The binder covers a surface of helices, loops and a little strand on a DUF4258 domain-containing protein from an unclassified Nitrospira. Exposed hydrophobic side chains lie there beside polar and acidic ones. All structures and binding outcomes here are computational estimates, and none has been measured.

The target sequence: MVRCDQESDEGKNPPALSVTDISALARAVLEGSCSLIPTDHFKKRSRERDFSVQDALEVFHTGTVSSAPIWNDKTKSWNYDIAGIDLNGDELTVRVAPSKQGLVLVTAF

The starting design, a 77-residue minibinder: VSDLDDYPLDALSEDERRAVRENLRRVRELRRRRPGRSPIRIFKAVRDEAWDEGGGNVRVFLAAKRLFLEELRRRRQ

The predicted pose of the binder on its target:
């Protein structure tokens, strides 16, 4: 069904994953069952704002999906926000996108 | 210290256990050289470098984090 979303409905978006599906993917990352892929943008932002991939993993451990799915026109994919607590105990929201290998770290705030 | 022998270090491969110990050794070394810097920031820097070198291993991260936080708690009390 990888092609159910292409041009057949005039550029309509594929169905978003459920909150339960995203939560399961975040758990799978924590268990080592799938990959976590930081973008170069995420890495640059993390240095500027004093968070890291390590804080994102902590947010997956402590947090929950906090937003409706967010359509990203550039990547033609749904993004999701996971809000939780970082290693310092501060609130952090991490935006992720599912991929075939696991979860892509898009940004955090 | 010996209480950590029952920790899931035994569930890790030898290479993974070596990586965890190396991460913690580097953290301790940097803490001595930079006593004013936040221990958590030092831990994140060591782990970020390790992640970039090897593409990341979440099992090593989880074990190193748990041992680091326990060590940090002991020193505060």
């Amino acid at each position: 069904m990888v092609r159910c979303d292409q041009e057949s409905d005039e550029g309509k978006n594929p169905p978003a994953l459920s909150v339960t599906d995203i939560s399961a993917l975040a758990r799978a990352v924590l268990e080592g069952s799938c990959s976590l892929i930081p973008t170069d943008h995420f890495k640059k932002r993390s240095r500027e704002r004093d968070f890291s991939v390590q804080d994102a993993l902590e947010v997956f451990h402590t947090g929950t999906v906090s937003s409706a799915p967010i359509w990203n026109d550039k990547t033609k994919s749904w993004n999701y926000d996971i809000a939780g607590i970082d290693l310092n105990g501060d609130e952090l929201t991490v935006r992720v996108a599912p991929s075939k290998q696991g979860l892509v770290l898009v940004t955090a705030f | 210290v010996s209480d950590l022998d029952d920790y899931p270090l035994d569930a890790l491969s030898e290479d993974e256990r070596r990586a965890v110990r190396e991460n913690l050794r580097r953290v301790r070394e940097l803490r001595r050289r930079r006593p004013g810097r936040s221990p958590i920031r030092i831990f994140k820097a060591v782990r970020d470098e390790a992640w970039d070198e090897g593409g990341g291993n979440v099992r090593v991260f989880l074990a190193a984090k748990r041992l680091f936080l326990e060590e940090l708690r002991r020193r505060r009390q």

The binder's third helix lies along the target's Asp50, Gln54, Asp55 and Leu87, and its fourth meets the target's Leu30, Leu57 and Glu58. Every swap is in the binder and is made on the current lead, the best design so far, initially the starting one.

## Trial 1: Positions 4, 48 and 69

The variant carrying Leu4→Asp, Asp48→Gly and Leu69→Phe is predicted to bind far worse than the current lead. Of the old residues, only Asp48 has a steady contact, a hydrogen bond to the target's Gln54 that a glycine cannot make through a side chain. The variant has no reliable placement, and no single swap can be blamed.

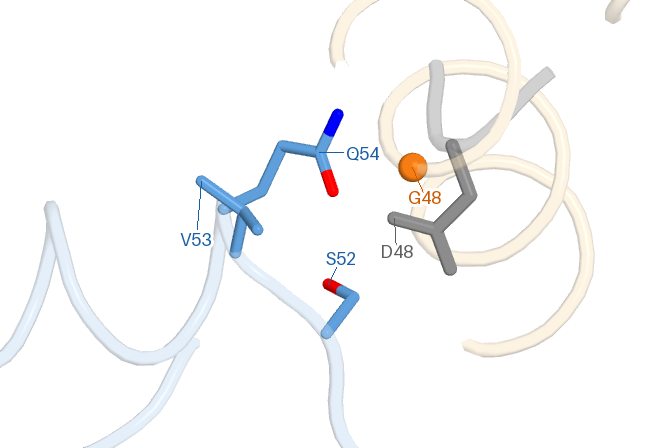
Asp48→Gly beside the target's Ser52, Val53 and Gln54, with the old side chain gray, the new orange and target residues blue. Each close-up shows one of several predicted models, with close polar atoms joined by dashes; the description keeps to bonds found in a majority of the models.

## Trial 2: Positions 40, 47 and 62

With Ile40→Val, Arg47→Ser and Leu62→Met, the predicted interaction gains greatly in strength. On the third helix, the smaller Val40 eases away from the target's Leu87 and Asn88, while Ser47 hydrogen-bonds to its Gln54 as Asp48 lets go. On the fourth, flexible Met62 rests against the target's Leu30 and Leu57, where leucine only grazed Leu30. The binder's Phe43 also settles onto the target's Gln54 and Leu87. The credit cannot be divided, and all three swaps enter the current lead.

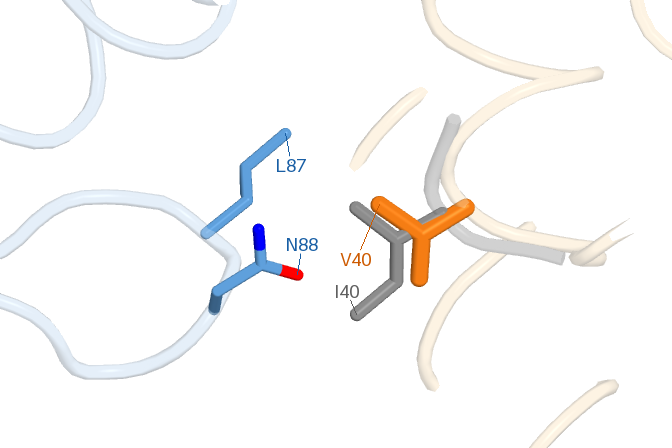
Ile40→Val beside the target's Leu87 and Asn88.

## Trial 3: Position 43

In short, Phe43→Glu means likely much worse binding. The third-helix ring lies against the target's Gln54 and Leu87, whereas the glutamate variant finds no dependable pose. A carboxylate is presumably a poor partner for leucine on an already acidic surface.

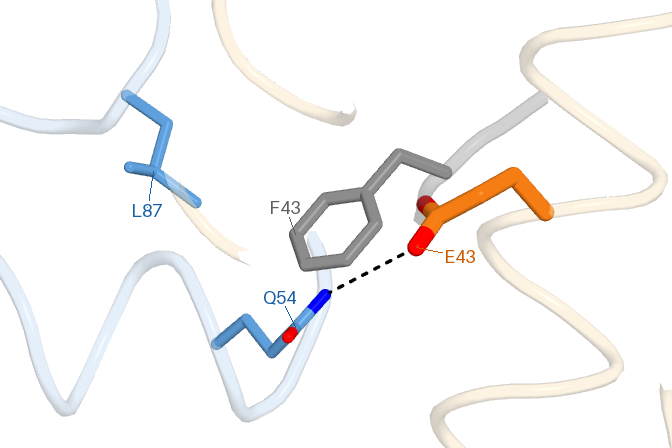
Phe43→Glu beside the target's Gln54 and Leu87.

## Trial 4: Positions 40, 61 and 65

Against the variant with Val40→Ser, Phe61→His and Lys65→Ala, the current lead is by far the better predicted binder. Ser40 only brushes the target's Asn88. The binder's His61 adds a hydrogen bond to the target's Gln54 but gives up phenylalanine's packing against Gln54 and Leu57. Ala65 loses the salt bridge to the target's Glu58, which the binder's Arg66 takes over. The new polar contacts apparently fail to repay the combined losses.

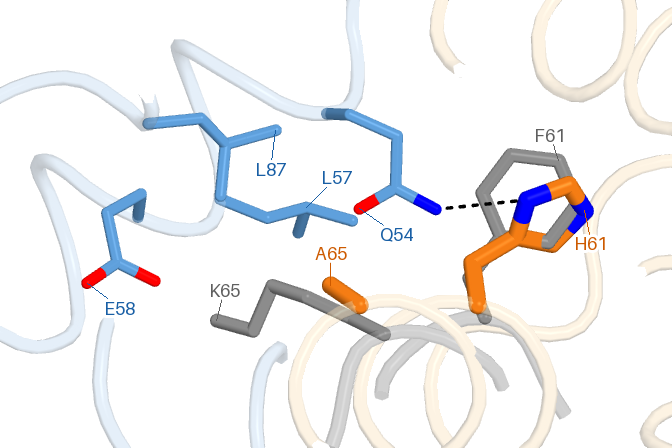
Phe61→His and Lys65→Ala near the target's Gln54, Leu57, Glu58 and Leu87.

## Trial 5: Position 62

Met62→Tyr sharply weakens the modelled interaction. Tyrosine still meets the target's Leu30 and hydrogen-bonds to its His61, but loses Leu57. A pliable chain probably fits between the leucines better than a rigid ring.

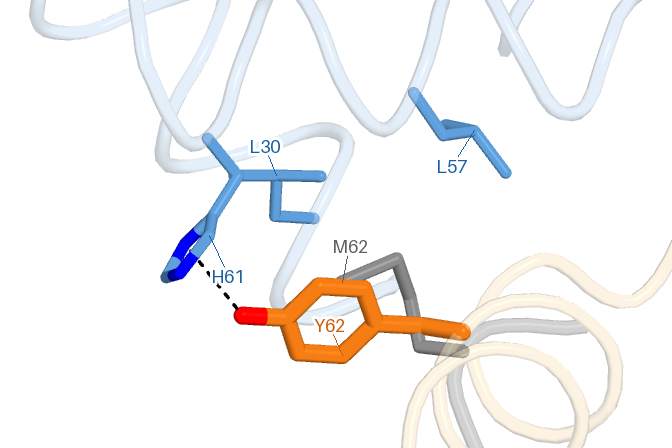
Met62→Tyr among the target's Leu30, Leu57 and His61.

## Trial 6: Position 44

For Lys44→Leu, the forecast is much worse binding. This third-helix lysine forms a salt bridge with the target's Asp55 and a hydrogen bond to its Asp50 backbone. Leucine stays in touch with the target's Ser52 and Asp55 but can make neither bond, which suggests that the charged tip matters more than bulk.

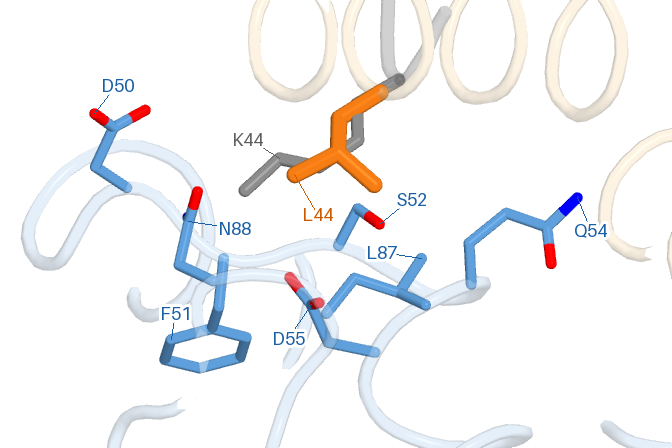
Lys44→Leu near the target's Asp50, Ser52, Gln54, Asp55 and Leu87.

## Trial 7: Position 43

Between the current lead and the Phe43→Leu variant, the prediction strongly favors the lead. Leucine scarcely reaches the target's Gln54 and loses its Leu87. Hydrophobicity alone seems insufficient without the ring's breadth and reach.

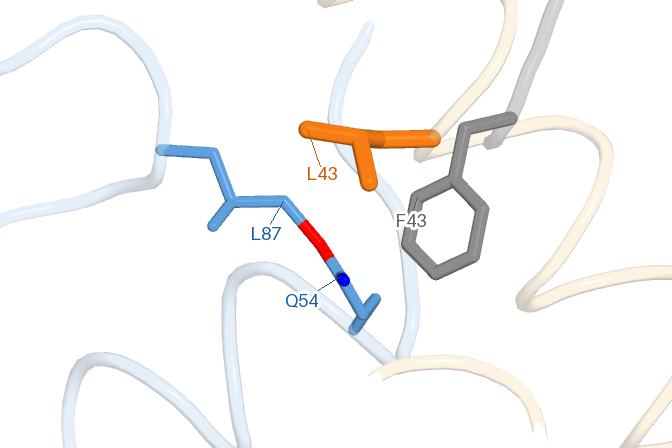
Phe43→Leu beside the target's Gln54 and Leu87.

## Trial 8: Position 65

With Lys65→Arg, the computed interaction gains strength. Arginine keeps the fourth helix's salt bridge to the target's Glu58 while dropping lysine's contact with its Leu87. No new contact explains the gain, though the broad guanidinium group may pair better with the carboxylate. Arg65 joins the current lead.

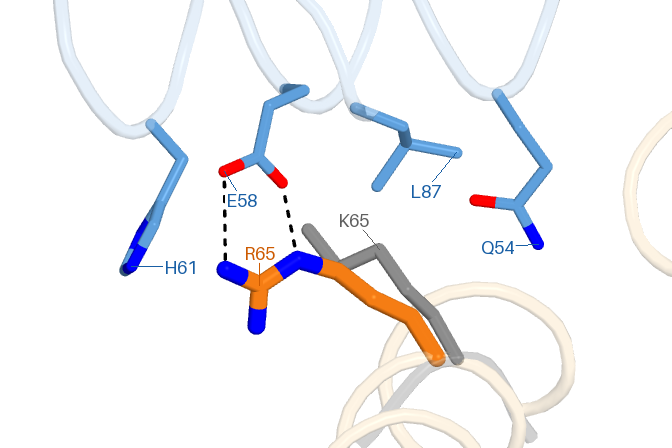
Lys65→Arg near the target's Gln54, Glu58, His61 and Leu87.

## Trial 9: Position 65

The verdict on Arg65→His is likely far worse binding. Histidine leans on the target's Glu58 and Leu87 without a salt bridge, and the binder's Phe61 slips off the target's Leu57. Shorter and mostly uncharged, histidine appears unable to replace the ion pair.

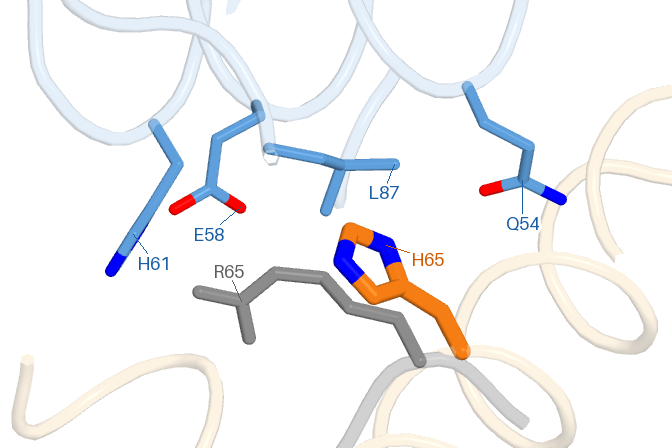
Arg65→His near the target's Gln54, Glu58, His61 and Leu87.

## Trial 10: Positions 7, 54 and 69

The variant with Tyr7→Phe, Gly54→Ser and Leu69→Phe is expected to bind far less well than the current lead. Binder residue 7 stays peripheral, Ser54 makes no lasting contact, and Phe69 presses more closely on the target's Leu87. The binder's Lys44 loses its hydrogen bond to the target's Asp50 backbone, but the contacts do not clearly explain so large a drop.

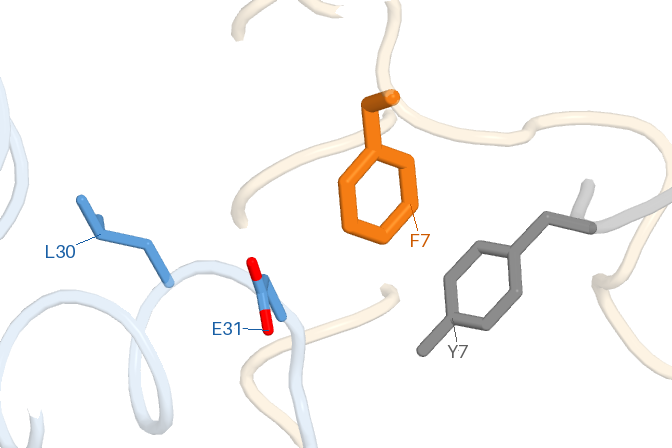
Tyr7→Phe near the target's Leu30 and Glu31, with the old binder laid onto the new pose.

## Trial 11: Positions 7, 8 and 48

With Tyr7→Phe, Pro8→Thr and Asp48→Gly, the predicted interaction keeps about the same strength, and the current lead stays. The first-helix pair makes no steady contact, and Asp48 now only skims the target. The binder's Phe43 loses its packing and Lys44 its hydrogen bond to the target's backbone, perhaps offset by new contacts from the binder's Val40, Trp51 and Arg65. A lost contact is evidently not always costly.

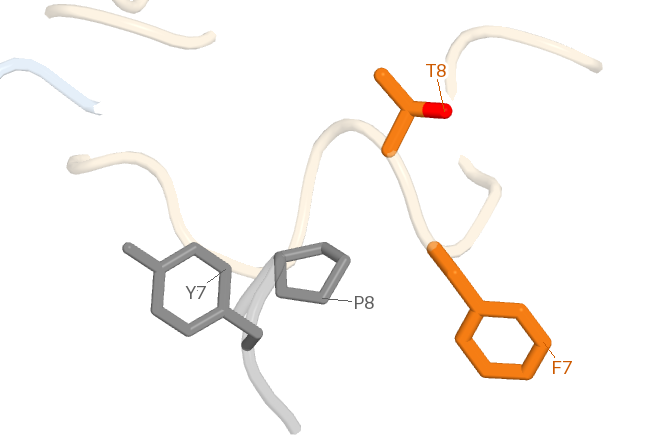
Tyr7→Phe and Pro8→Thr, with the old binder laid onto the new pose and no target residue near enough to draw.

## Trial 12: Positions 7, 61 and 65

Taken together, Tyr7→Asp, Phe61→Lys and Arg65→Met mean likely much worse binding. Asp7 sits clear of the target, and Lys61 still lies along the target's Gln54 and Leu57, adding a hydrogen bond to Gln54. Met65 touches the target's Glu58 but cannot pair with its charge. That loss is a plausible cause, though not separable from the ring's removal.

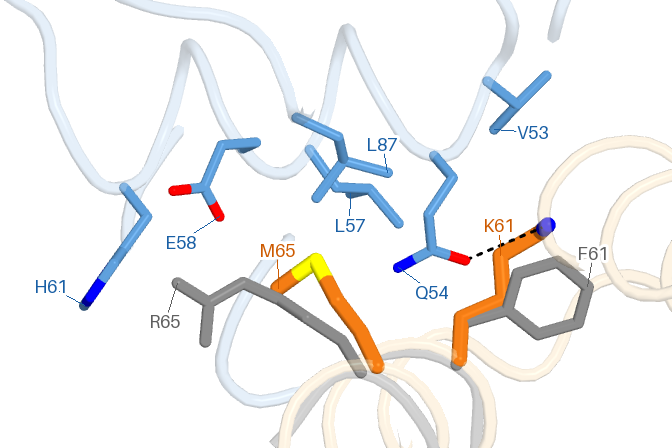
Phe61→Lys and Arg65→Met near the target's Val53, Gln54, Leu57, Glu58 and Leu87.

## Trial 13: Positions 43, 59 and 65

Compared with the Phe43→Val, Arg59→His and Arg65→Gln variant, the current lead is much the better modelled binder. The old side chains meet the target's Gln54 and Leu87, its Gly32, and its Glu58, respectively. The variant cannot be placed with confidence, plausibly because a ring and a salt-bridging charge disappear together.

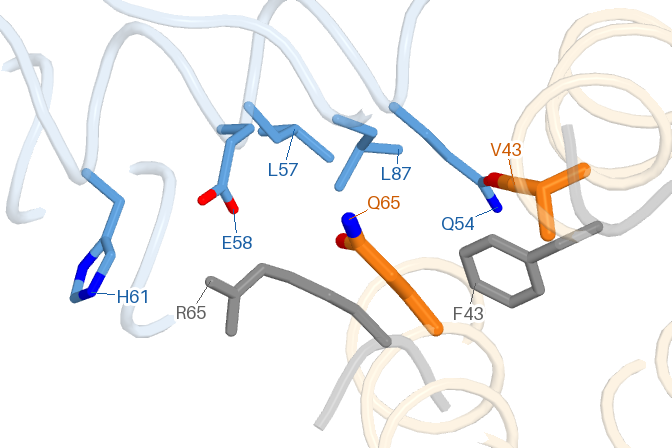
Arg65→Gln and Phe43→Val near the target's Gln54, Leu57, Glu58 and Leu87.

## Trial 14: Positions 43, 44 and 58

Phe43→Ser, Lys44→Thr and Val58→Met together cost the predicted interaction much of its strength. Short polar residues replace the ring and the charge on the third helix, and a longer chain replaces the valine nestled against the target's Val29, Leu30 and Leu57. No trustworthy pose emerges, so methionine's own effect is unknown.

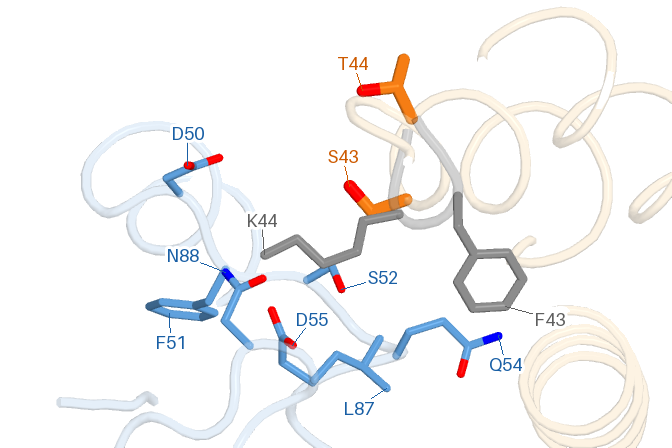
Lys44→Thr and Phe43→Ser near the target's Asp50, Gln54, Asp55 and Leu87, with the variant laid onto the earlier pose.

## Trial 15: Positions 6, 7 and 8

For Asp6→Pro, Tyr7→Phe and Pro8→Thr, the summary is likely no change, and the current lead is kept. Phe7 reaches the target's His61, while the binder's Phe61 loses the target's Leu57. Binder positions 6 and 8 remain outside the interface, which probably explains their tolerance.

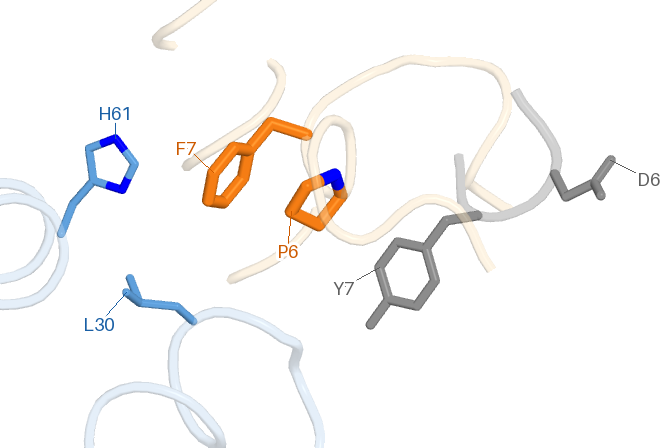
Tyr7→Phe and Asp6→Pro with the target's Leu30 and His61, the old binder laid onto the new pose.

## Trial 16: Positions 47, 58 and 61

The variant with Ser47→Asp, Val58→Met and Phe61→Tyr is predicted to bind far worse than the current lead. The old residues engage the target's Gln54 and the hydrophobic patch around its Leu57, and the variant's position is uncertain. Added charge or crowding could be responsible.

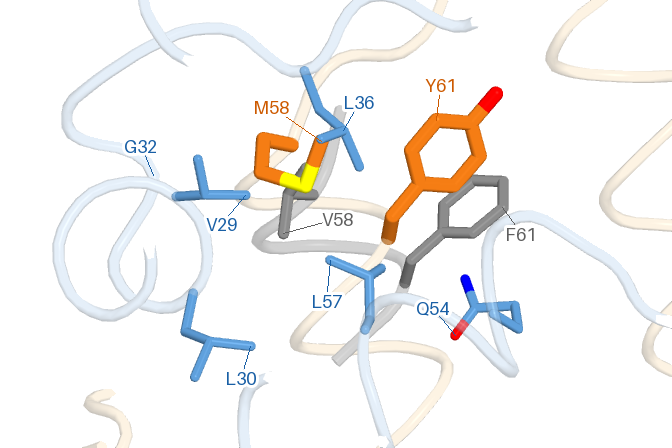
Val58→Met and Phe61→Tyr near the target's Val29, Leu30, Gln54 and Leu57.

## What the target wants

The best design comes from trial 8 and carries Ile40→Val, Arg47→Ser, Leu62→Met and Lys65→Arg. It has a confidently modelled interface and is predicted to bind far better than the start.

Its sequence: VSDLDDYPLDALSEDERRAVRENLRRVRELRRRRPGRSPVRIFKAVSDEAWDEGGGNVRVFMAARRLFLEELRRRRQ

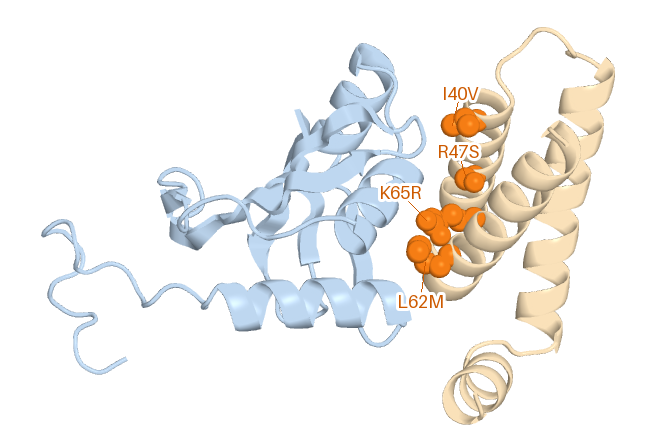
The final complex, with the target pale blue, the binder pale orange and side chains that differ from the start as orange spheres.

The predictions favor positive charges facing the target's acids: lysine at binder position 44 for Asp55, and arginine at 65 for Glu58. They also favor phenylalanine at 43, over the target's Gln54 and Leu87, and flexible methionine at 62, against its Leu30 and Leu57.

Support is less direct for the binder's Ser47 and Phe61 around the target's Gln54, and for Val40 and Val58, all changed only in combination. The binder's Arg41, paired with the target's Asp50, and Trp51, against its Leu36, Pro38 and Val53, are untested. Binder positions 6 to 8 appear permissive.

The predictions argue against neutralizing 44 or 65, placing a smaller or acidic residue at 43, and trading hydrophobic fit at 62 for an extra hydrogen bond.